Scientist: The target is an HMA domain-containing protein from Spirochaetota, possibly just one domain: MQEISLTLIKNSKSDLNRLNHTLENMEGLYEFNISKEENHLTAKIDQKLNAQHLINEINIHTGYKAF

The starting binder is a nanobody: QVQLVESGGGLVQAGGSLRLSCAASGNLYGISVIGWYRQTPGSQRELVATILRVNGKFAGNTNYVDSVKGRFTISGDNAKNTVYLQMSSLKPEDTAVYYCNLVRDDVVVGGFDEYWGQGTQVTVSS

In silico complex, binder last:
Amino acid sequence: MQEISLTLIKNSKSDLNRLNHTLENMEGLYEFNISKEENHLTAKIDQKLNAQHLINEINIHTGYKAF
Amino acid sequence: QVQLVESGGGLVQAGGSLRLSCAASGNLYGISVIGWYRQTPGSQRELVATILRVNGKFAGNTNYVDSVKGRFTISGDNAKNTVYLQMSSLKPEDTAVYYCNLVRDDVVVGGFDEYWGQGTQVTVSS
Repeated sequence: MQEISLTLIKNSKSDLNRLNHTLENMEGLYEFNISKEENHLTAKIDQKLNAQHLINEINIHTGYKAF
Repeated sequence: QVQLVESGGGLVQAGGSLRLSCAASGNLYGISVIGWYRQTPGSQRELVATILRVNGKFAGNTNYVDSVKGRFTISGDNAKNTVYLQMSSLKPEDTAVYYCNLVRDDVVVGGFDEYWGQGTQVTVSS
């Protein structure tokens, strides 16, 4: 298990419910925390899960941009 | 709109150090993420490091790809609107073209504006 940190930026199309839904359905993601300002995400993931895949899923489905 | 100009690339021996600079100009208000990506021939650009900038100031929120943690440091100079990538303990696998990137909220249209520099070559000899 590894822990990663991502920077988020949001705009008018960003949807926190969609972000939570995307993360909750991510296979290999064990827990996550989204900062109060929604600009930082920490996640504990399976070492086999590709962190770039997590970033891509956020960018595609949630209206946030992750880095 | 926004222009990004990289500098500081070059040839360095393994174990050596380089500092890359990315000078940003133009309309820089709002919230943005400024970062360094790198690319080798035949591969996609890989995110290396990012720093958050809020309303003209670097916020200190930084992220790094695992392969550079402990070796690279991203920082910003508010007065110069310049982001630095200090690279230490360089390895041949760090050889790439390094690009500065800026992504910000487009408050008018709703979406993100993205800007790239021209790139600077870093070559690490074995």

Where do they meet?

Colleague: Along the target's strands and neighboring loops. With each chain numbered sequentially, the binder's CDR3 loop, including Val103, Asp105, Gly111 and Phe112, covers target Ile9 to Asn11, Tyr64, Lys65 and Phe67. Val33 in CDR1 also meets Phe67, Leu52 in CDR2 touches target Asn39, and framework Asn63 hydrogen-bonds to the target backbone at Ser5 and Phe67. All structures and outcomes here are computed, not measured.

Scientist: Call the best binder so far the template. The first round swaps in D105R, V109I, G111S and F112L. Asp105 and Gly111 touch target Asn11, Val109 has no steady partner, and Phe112 lies against target Ile9 to Asn11, Tyr64 and Lys65. What happens?

Colleague: Predicted affinity falls, and no reliable pose emerges. Leucine may cover that patch less fully than an aromatic ring.

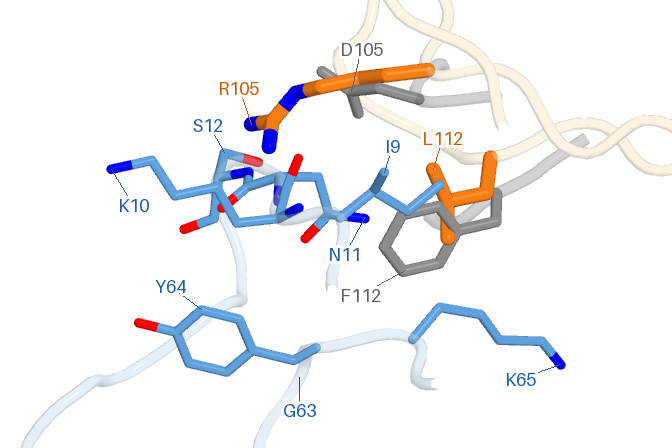
F112L and D105R near target Ile9, Asn11 and Lys65, with old side chains gray, new ones orange and target residues blue. These views use one predicted model apiece and draw its polar contacts as dashes; the discussion ignores those that don't recur across predictions.

Scientist: What about G111D, where the backbone bonds to target Asn11, with F112Y on that same patch?

Colleague: The pair underperforms in silico and cannot be placed confidently. Tyrosine's hydroxyl might fit poorly, but neither swap is isolated.

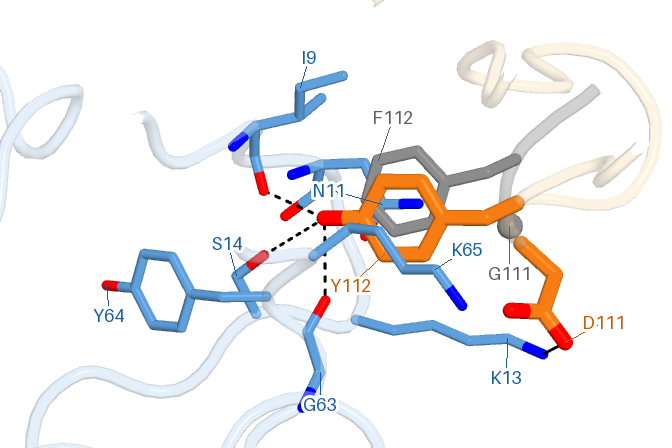
F112Y and G111D near target Asn11, Lys13 and Lys65.

Scientist: And F112R with G110V, whose glycine grazes target Asn11 to Lys13?

Colleague: Predicted affinity decreases, and the pose is uncertain. Arginine's charge may be unwelcome beside target Lys10 and Lys65.

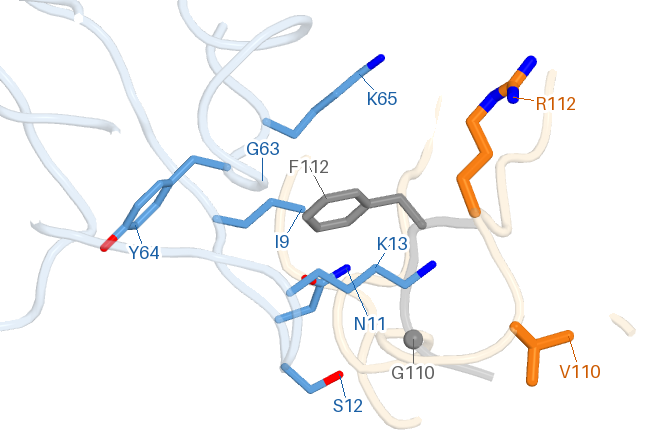
F112R and G110V near target Asn11, Lys13 and Lys65.

Scientist: Next come V103M, D105I and F112D. Val103 rests against target Ile9, Lys65 and Phe67, overlapping Phe112's patch.

Colleague: They are predicted to destabilize the complex, with no dependable pose. Aspartate plausibly cannot replace the ring's broad nonpolar surface.

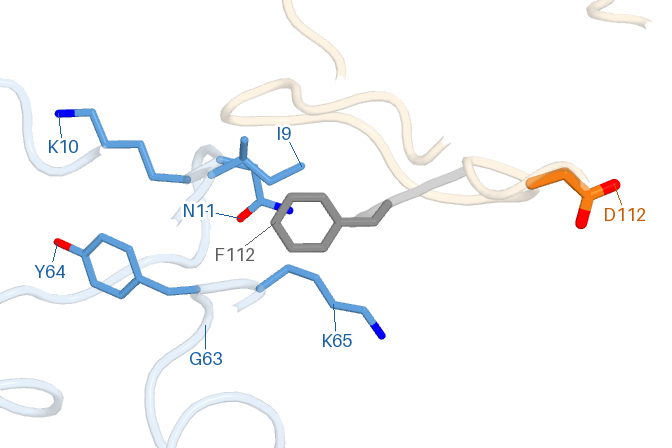
F112D near target Ile9, Tyr64 and Lys65.

Scientist: How about T50H and D105H? Thr50 in CDR2 brushes target Thr7 and Phe67, while Asp105 meets target Asn11.

Colleague: Predicted affinity falls. The pose is unresolved, though histidine could crowd either spot.

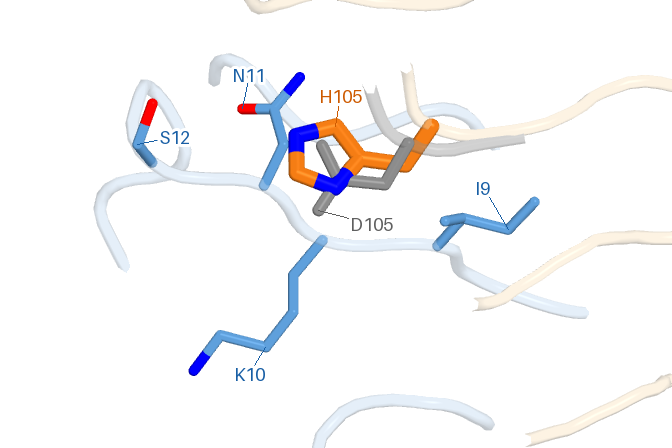
D105H near target Lys10, Asn11 and Ser12.

Scientist: And G111S with F112I, where both old residues contact target Asn11?

Colleague: That underperforms in silico, so the start remains the template. No trustworthy pose results; isoleucine, like leucine, may substitute poorly for a flat ring.

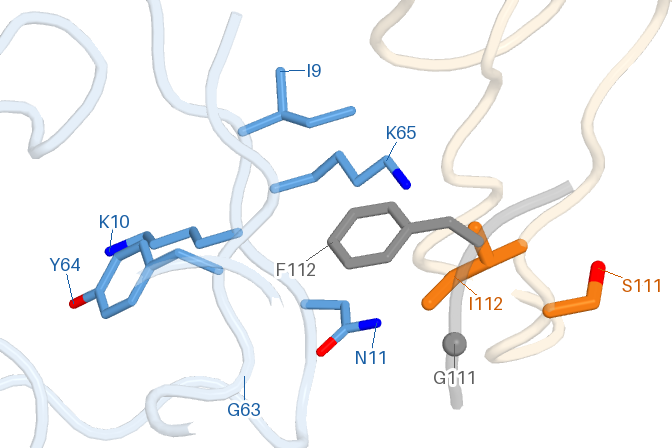
F112I and G111S near target Ile9, Asn11 and Lys65.

Scientist: What of V103T and F112W, where both old residues touch target Ile9 and Lys65?

Colleague: Predicted affinity rises, and this becomes the template. Trp112 keeps the old ring's partners, Thr103 retains target Lys65 and Phe67 but loses Ile9, and binder Glu114 gains a salt bridge to Lys65. The larger ring may fill the patch better, though threonine could contribute too.

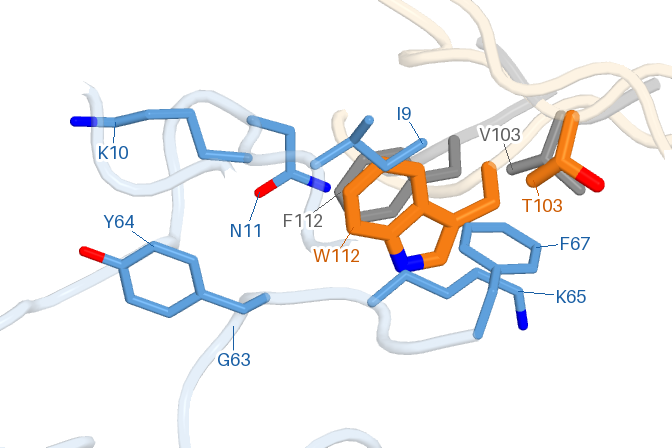
F112W and V103T near target Ile9, Lys65 and Phe67.

Scientist: Now D105E, W112F and E114V, changing the Asn11 contact, that ring and the salt bridge to target Lys65?

Colleague: Predicted affinity falls sharply, without a credible pose. Shrinking the ring and removing the charge could both be costly.

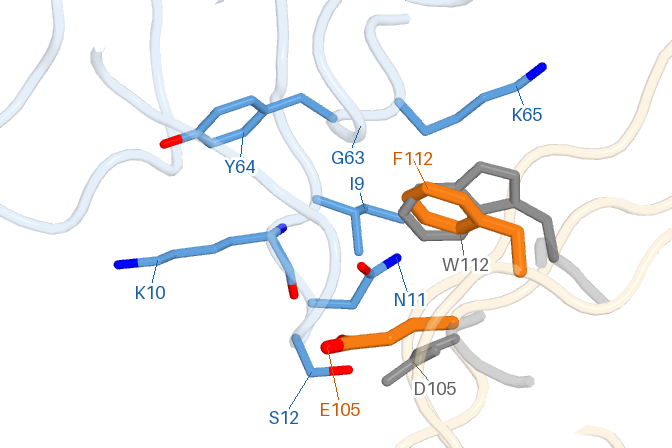
W112F and D105E near target Ile9, Asn11 and Lys65.

Scientist: Consider L52F, T103H and G110D. Leu52 touches target Asn39, Thr103 meets target Lys65 and Phe67, and Gly110's backbone now bonds to target Asn11.

Colleague: They are predicted to destabilize the complex greatly. Placement is uncertain, but rings at 52 or 103 might be too bulky.

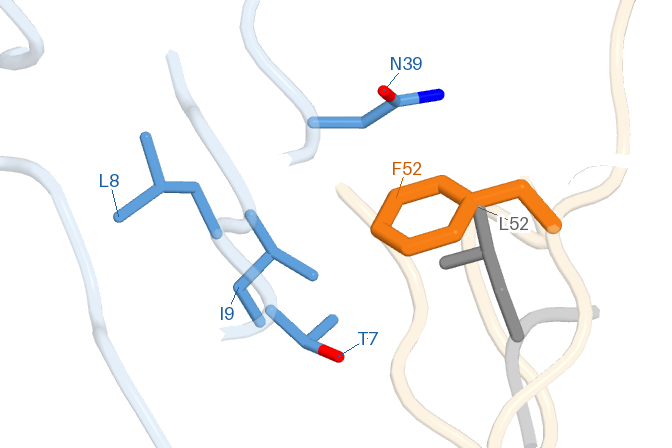
L52F near target Thr7, Ile9 and Asn39.

Scientist: What if G110D comes with V33A and the reversions T103V and W112F? Val33 lies against target Ile9 and Phe67.

Colleague: Predicted affinity decreases steeply, with no clear pose. Undoing the earlier pair of swaps is a plausible cause.

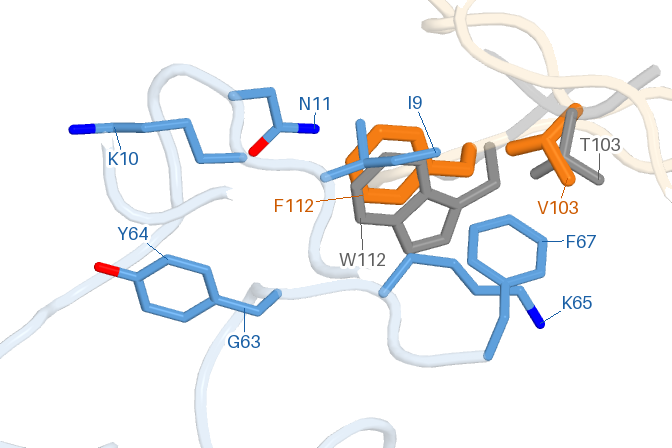
W112F and T103V near target Ile9, Lys65 and Phe67.

Scientist: And T50Q, T103V, G111L and W112Q? The threonines border target Phe67, while Gly111 and Trp112 contact target Asn11.

Colleague: This underperforms badly in silico, and the template stands. The contacts cannot be read, though losing the aromatic surface probably matters.

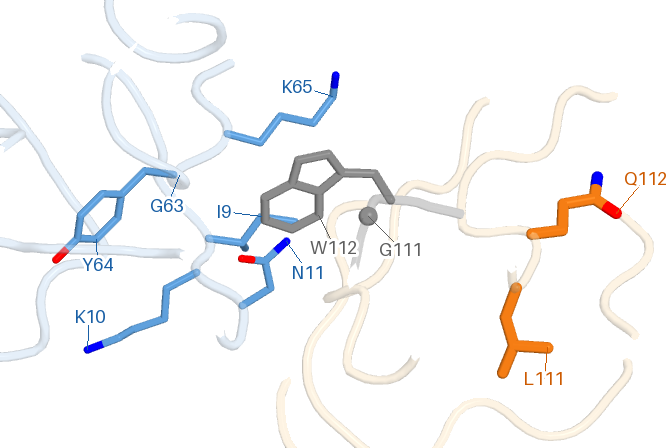
W112Q and G111L near target Ile9, Asn11 and Lys65.

Scientist: Another round brings S32E in CDR1, with D105E, V109N and G110D. Ser32 and Val109 lack steady partners; Asp105 and Gly110 meet target Asn11.

Colleague: Predicted affinity increases, and all four carry forward. Glu105 still touches Asn11, while Asp110 hydrogen-bonds to target Ser12 and rests against Lys13. Glu32 and Asn109 make no lasting contact. Added negative charge may suit this lysine-bearing loop. D105E and G110D also appear in losing rounds, so a group's result need not apply to each member.

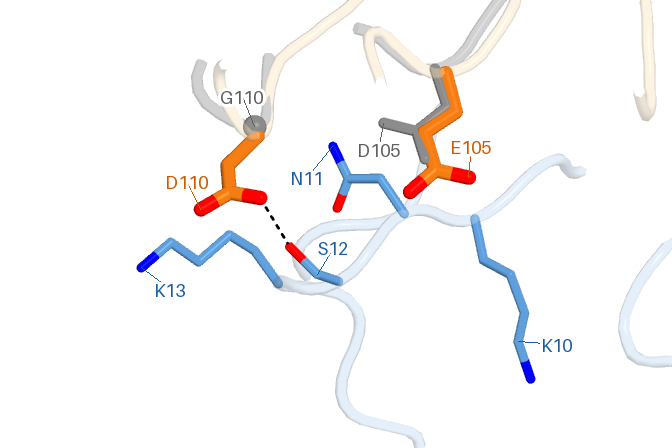
D105E and G110D near target Asn11, Ser12 and Lys13.

Scientist: What about I31W, G111Q, W112H and E114Y? Ile31 grazes target Ile9, Gly111 bonds to target Asn11, Trp112 covers its patch, and Glu114 now only brushes target Lys65.

Colleague: There is a large fall in predicted affinity, and no settled pose. Histidine may be too small and polar at 112, though any of the four could contribute.

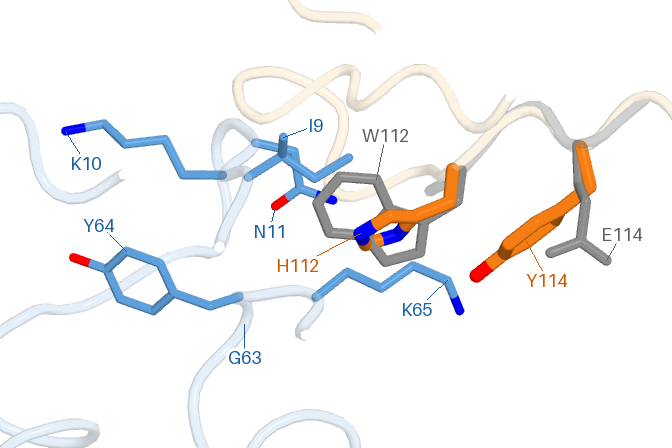
W112H and E114Y near target Ile9, Tyr64 and Lys65.

Scientist: Then V33A, T50V and E105N? Val33 touches target Ile9 and Phe67, Thr50 skims target Thr7 and Phe67, and Glu105 meets target Asn11.

Colleague: The trio is predicted to stabilize the complex and joins the template. Ala33 keeps only Phe67, Val50 settles against that ring, and Asn105 hydrogen-bonds to Asn11. Binder Glu32, Gln44 and Glu46 gain contacts with target Ile9, Asn56 and Gln52, respectively, while binder Leu52, Asn63 and Trp112 lose packing against target Asn39, Ser5 and Tyr64. Replacing threonine's hydroxyl with a methyl may suit Phe67, and the new hydrogen bond could help too.

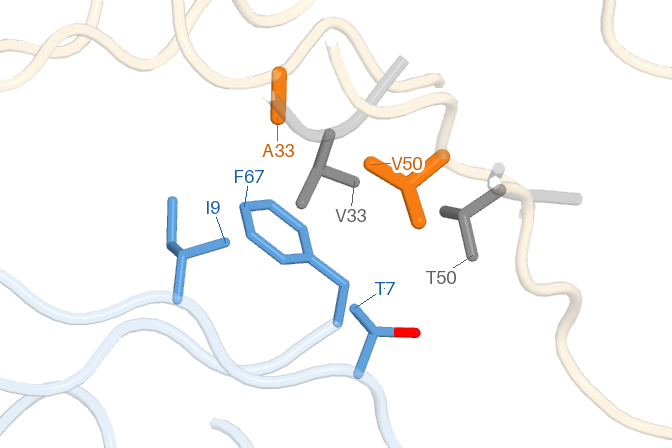
V33A and T50V near target Thr7, Ile9 and Phe67.

Scientist: How do G111D and E114D fare? Gly111's backbone bonds to target Asn11, and Glu114 both rests against target Lys65 and forms a salt bridge with it.

Colleague: They outperform the template in silico and are kept. Asp114 preserves the bridge, Asp111 only grazes Asn11, and binder Glu32 loses target Ile9. These contacts do not explain the gain, though extra negative charge might.

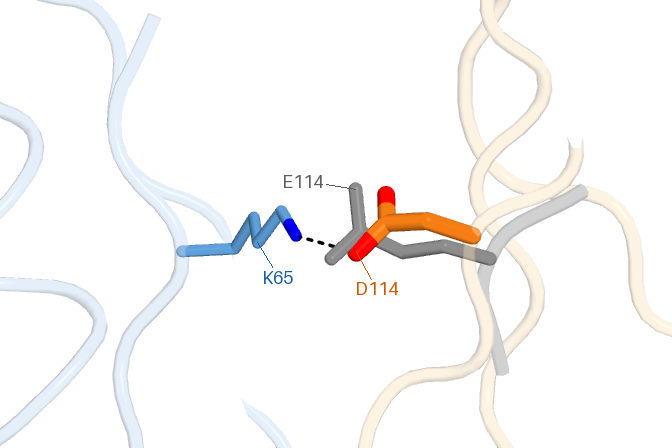
E114D beside target Lys65.

Scientist: Next are I34V, V54E, V108E and D110K. Of the old residues, only Asp110 has steady partners, target Ser12 and Lys13.

Colleague: Predicted affinity rises, giving a new template. Lys110 merely skims those partners, and the other three make no steady contact. Binder Asn105 gains packing against target Asn11 and Asp111 regains the backbone bond to it, while Glu46 loses a bond to target Asn50 and Thr103 loses target Phe67. The benefit may be indirect, through how CDR3 sits.

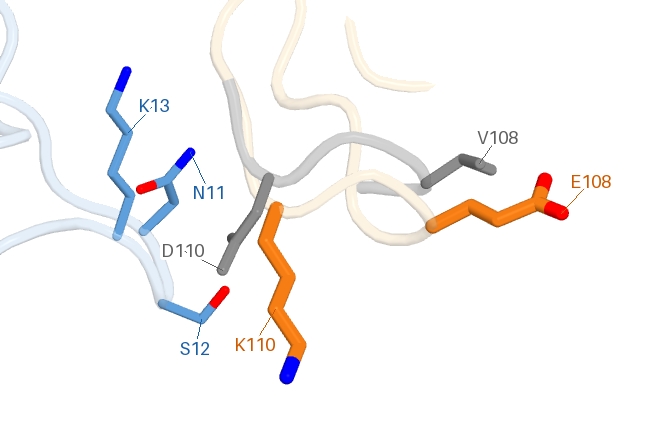
D110K and V108E near target Asn11, Ser12 and Lys13.

Scientist: And T103D, N105I, D111R and D114E? Thr103 and Asp114 engage target Lys65, Asn105 and Asp111 bond to target Asn11, and Asp111 also forms a salt bridge with target Lys13.

Colleague: Predicted affinity decreases greatly, with no reliable pose. Arginine may repel Lys13, and isoleucine's side chain cannot hydrogen-bond.

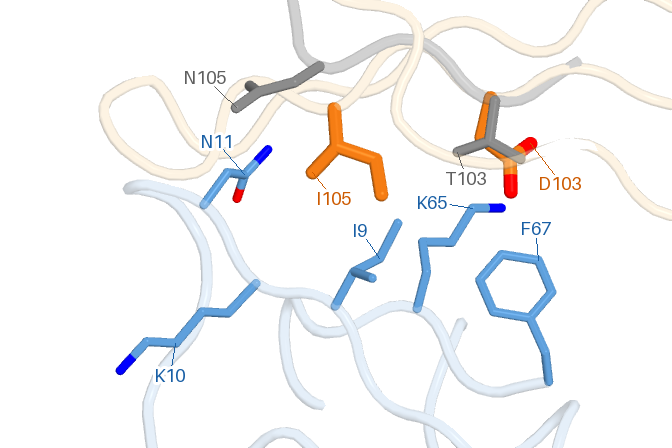
T103D and N105I near target Asn11, Lys65 and Phe67.

Scientist: Which design comes out best?

Colleague: The template that took in I34V, V54E, V108E and D110K. It has a confident pose and far outperforms the start in silico: QVQLVESGGGLVQAGGSLRLSCAASGNLYGIEAVGWYRQTPGSQRELVAVILRENGKFAGNTNYVDSVKGRFTISGDNAKNTVYLQMSSLKPEDTAVYYCNLTRNDVENKDWDDYWGQGTQVTVSS

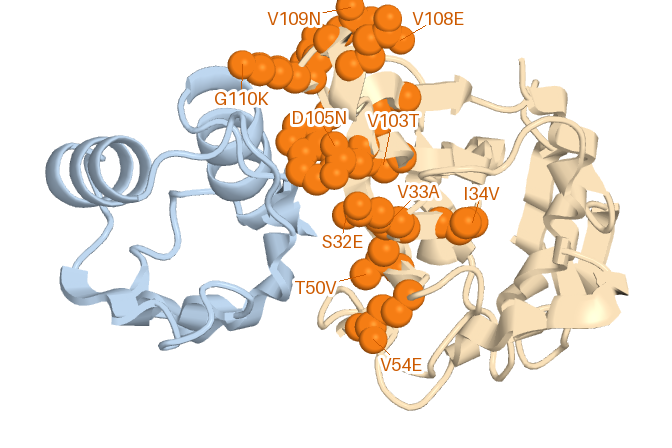
The final complex, with the target pale blue, the binder pale orange and side chains differing from the start as orange spheres.

Scientist: So what does this target want?

Colleague: The predictions favor tryptophan at binder position 112, covering target Ile9 to Asn11 and Lys65 and bonding to the Gly63 backbone. Around it they favor compact Thr103 against target Lys65, an amide at 105 for target Asn11, and acids at 111 and 114 for target Lys13 and Lys65.

Nonpolar binder residues Ala33, Leu47 and Val50 surround target Phe67, and Leu52 covers target Thr7 and Ile9. Polar framework residues extend the site: Asn63 bonds to the target backbone, while Gln44 and Glu46 meet the target helix bearing Gln52 and Asn56.

The predictions disfavor smaller or charged residues at 112, and probably bulk at 50 or 103 and positive charge at 111. Since every round combines swaps, each preference remains an inference.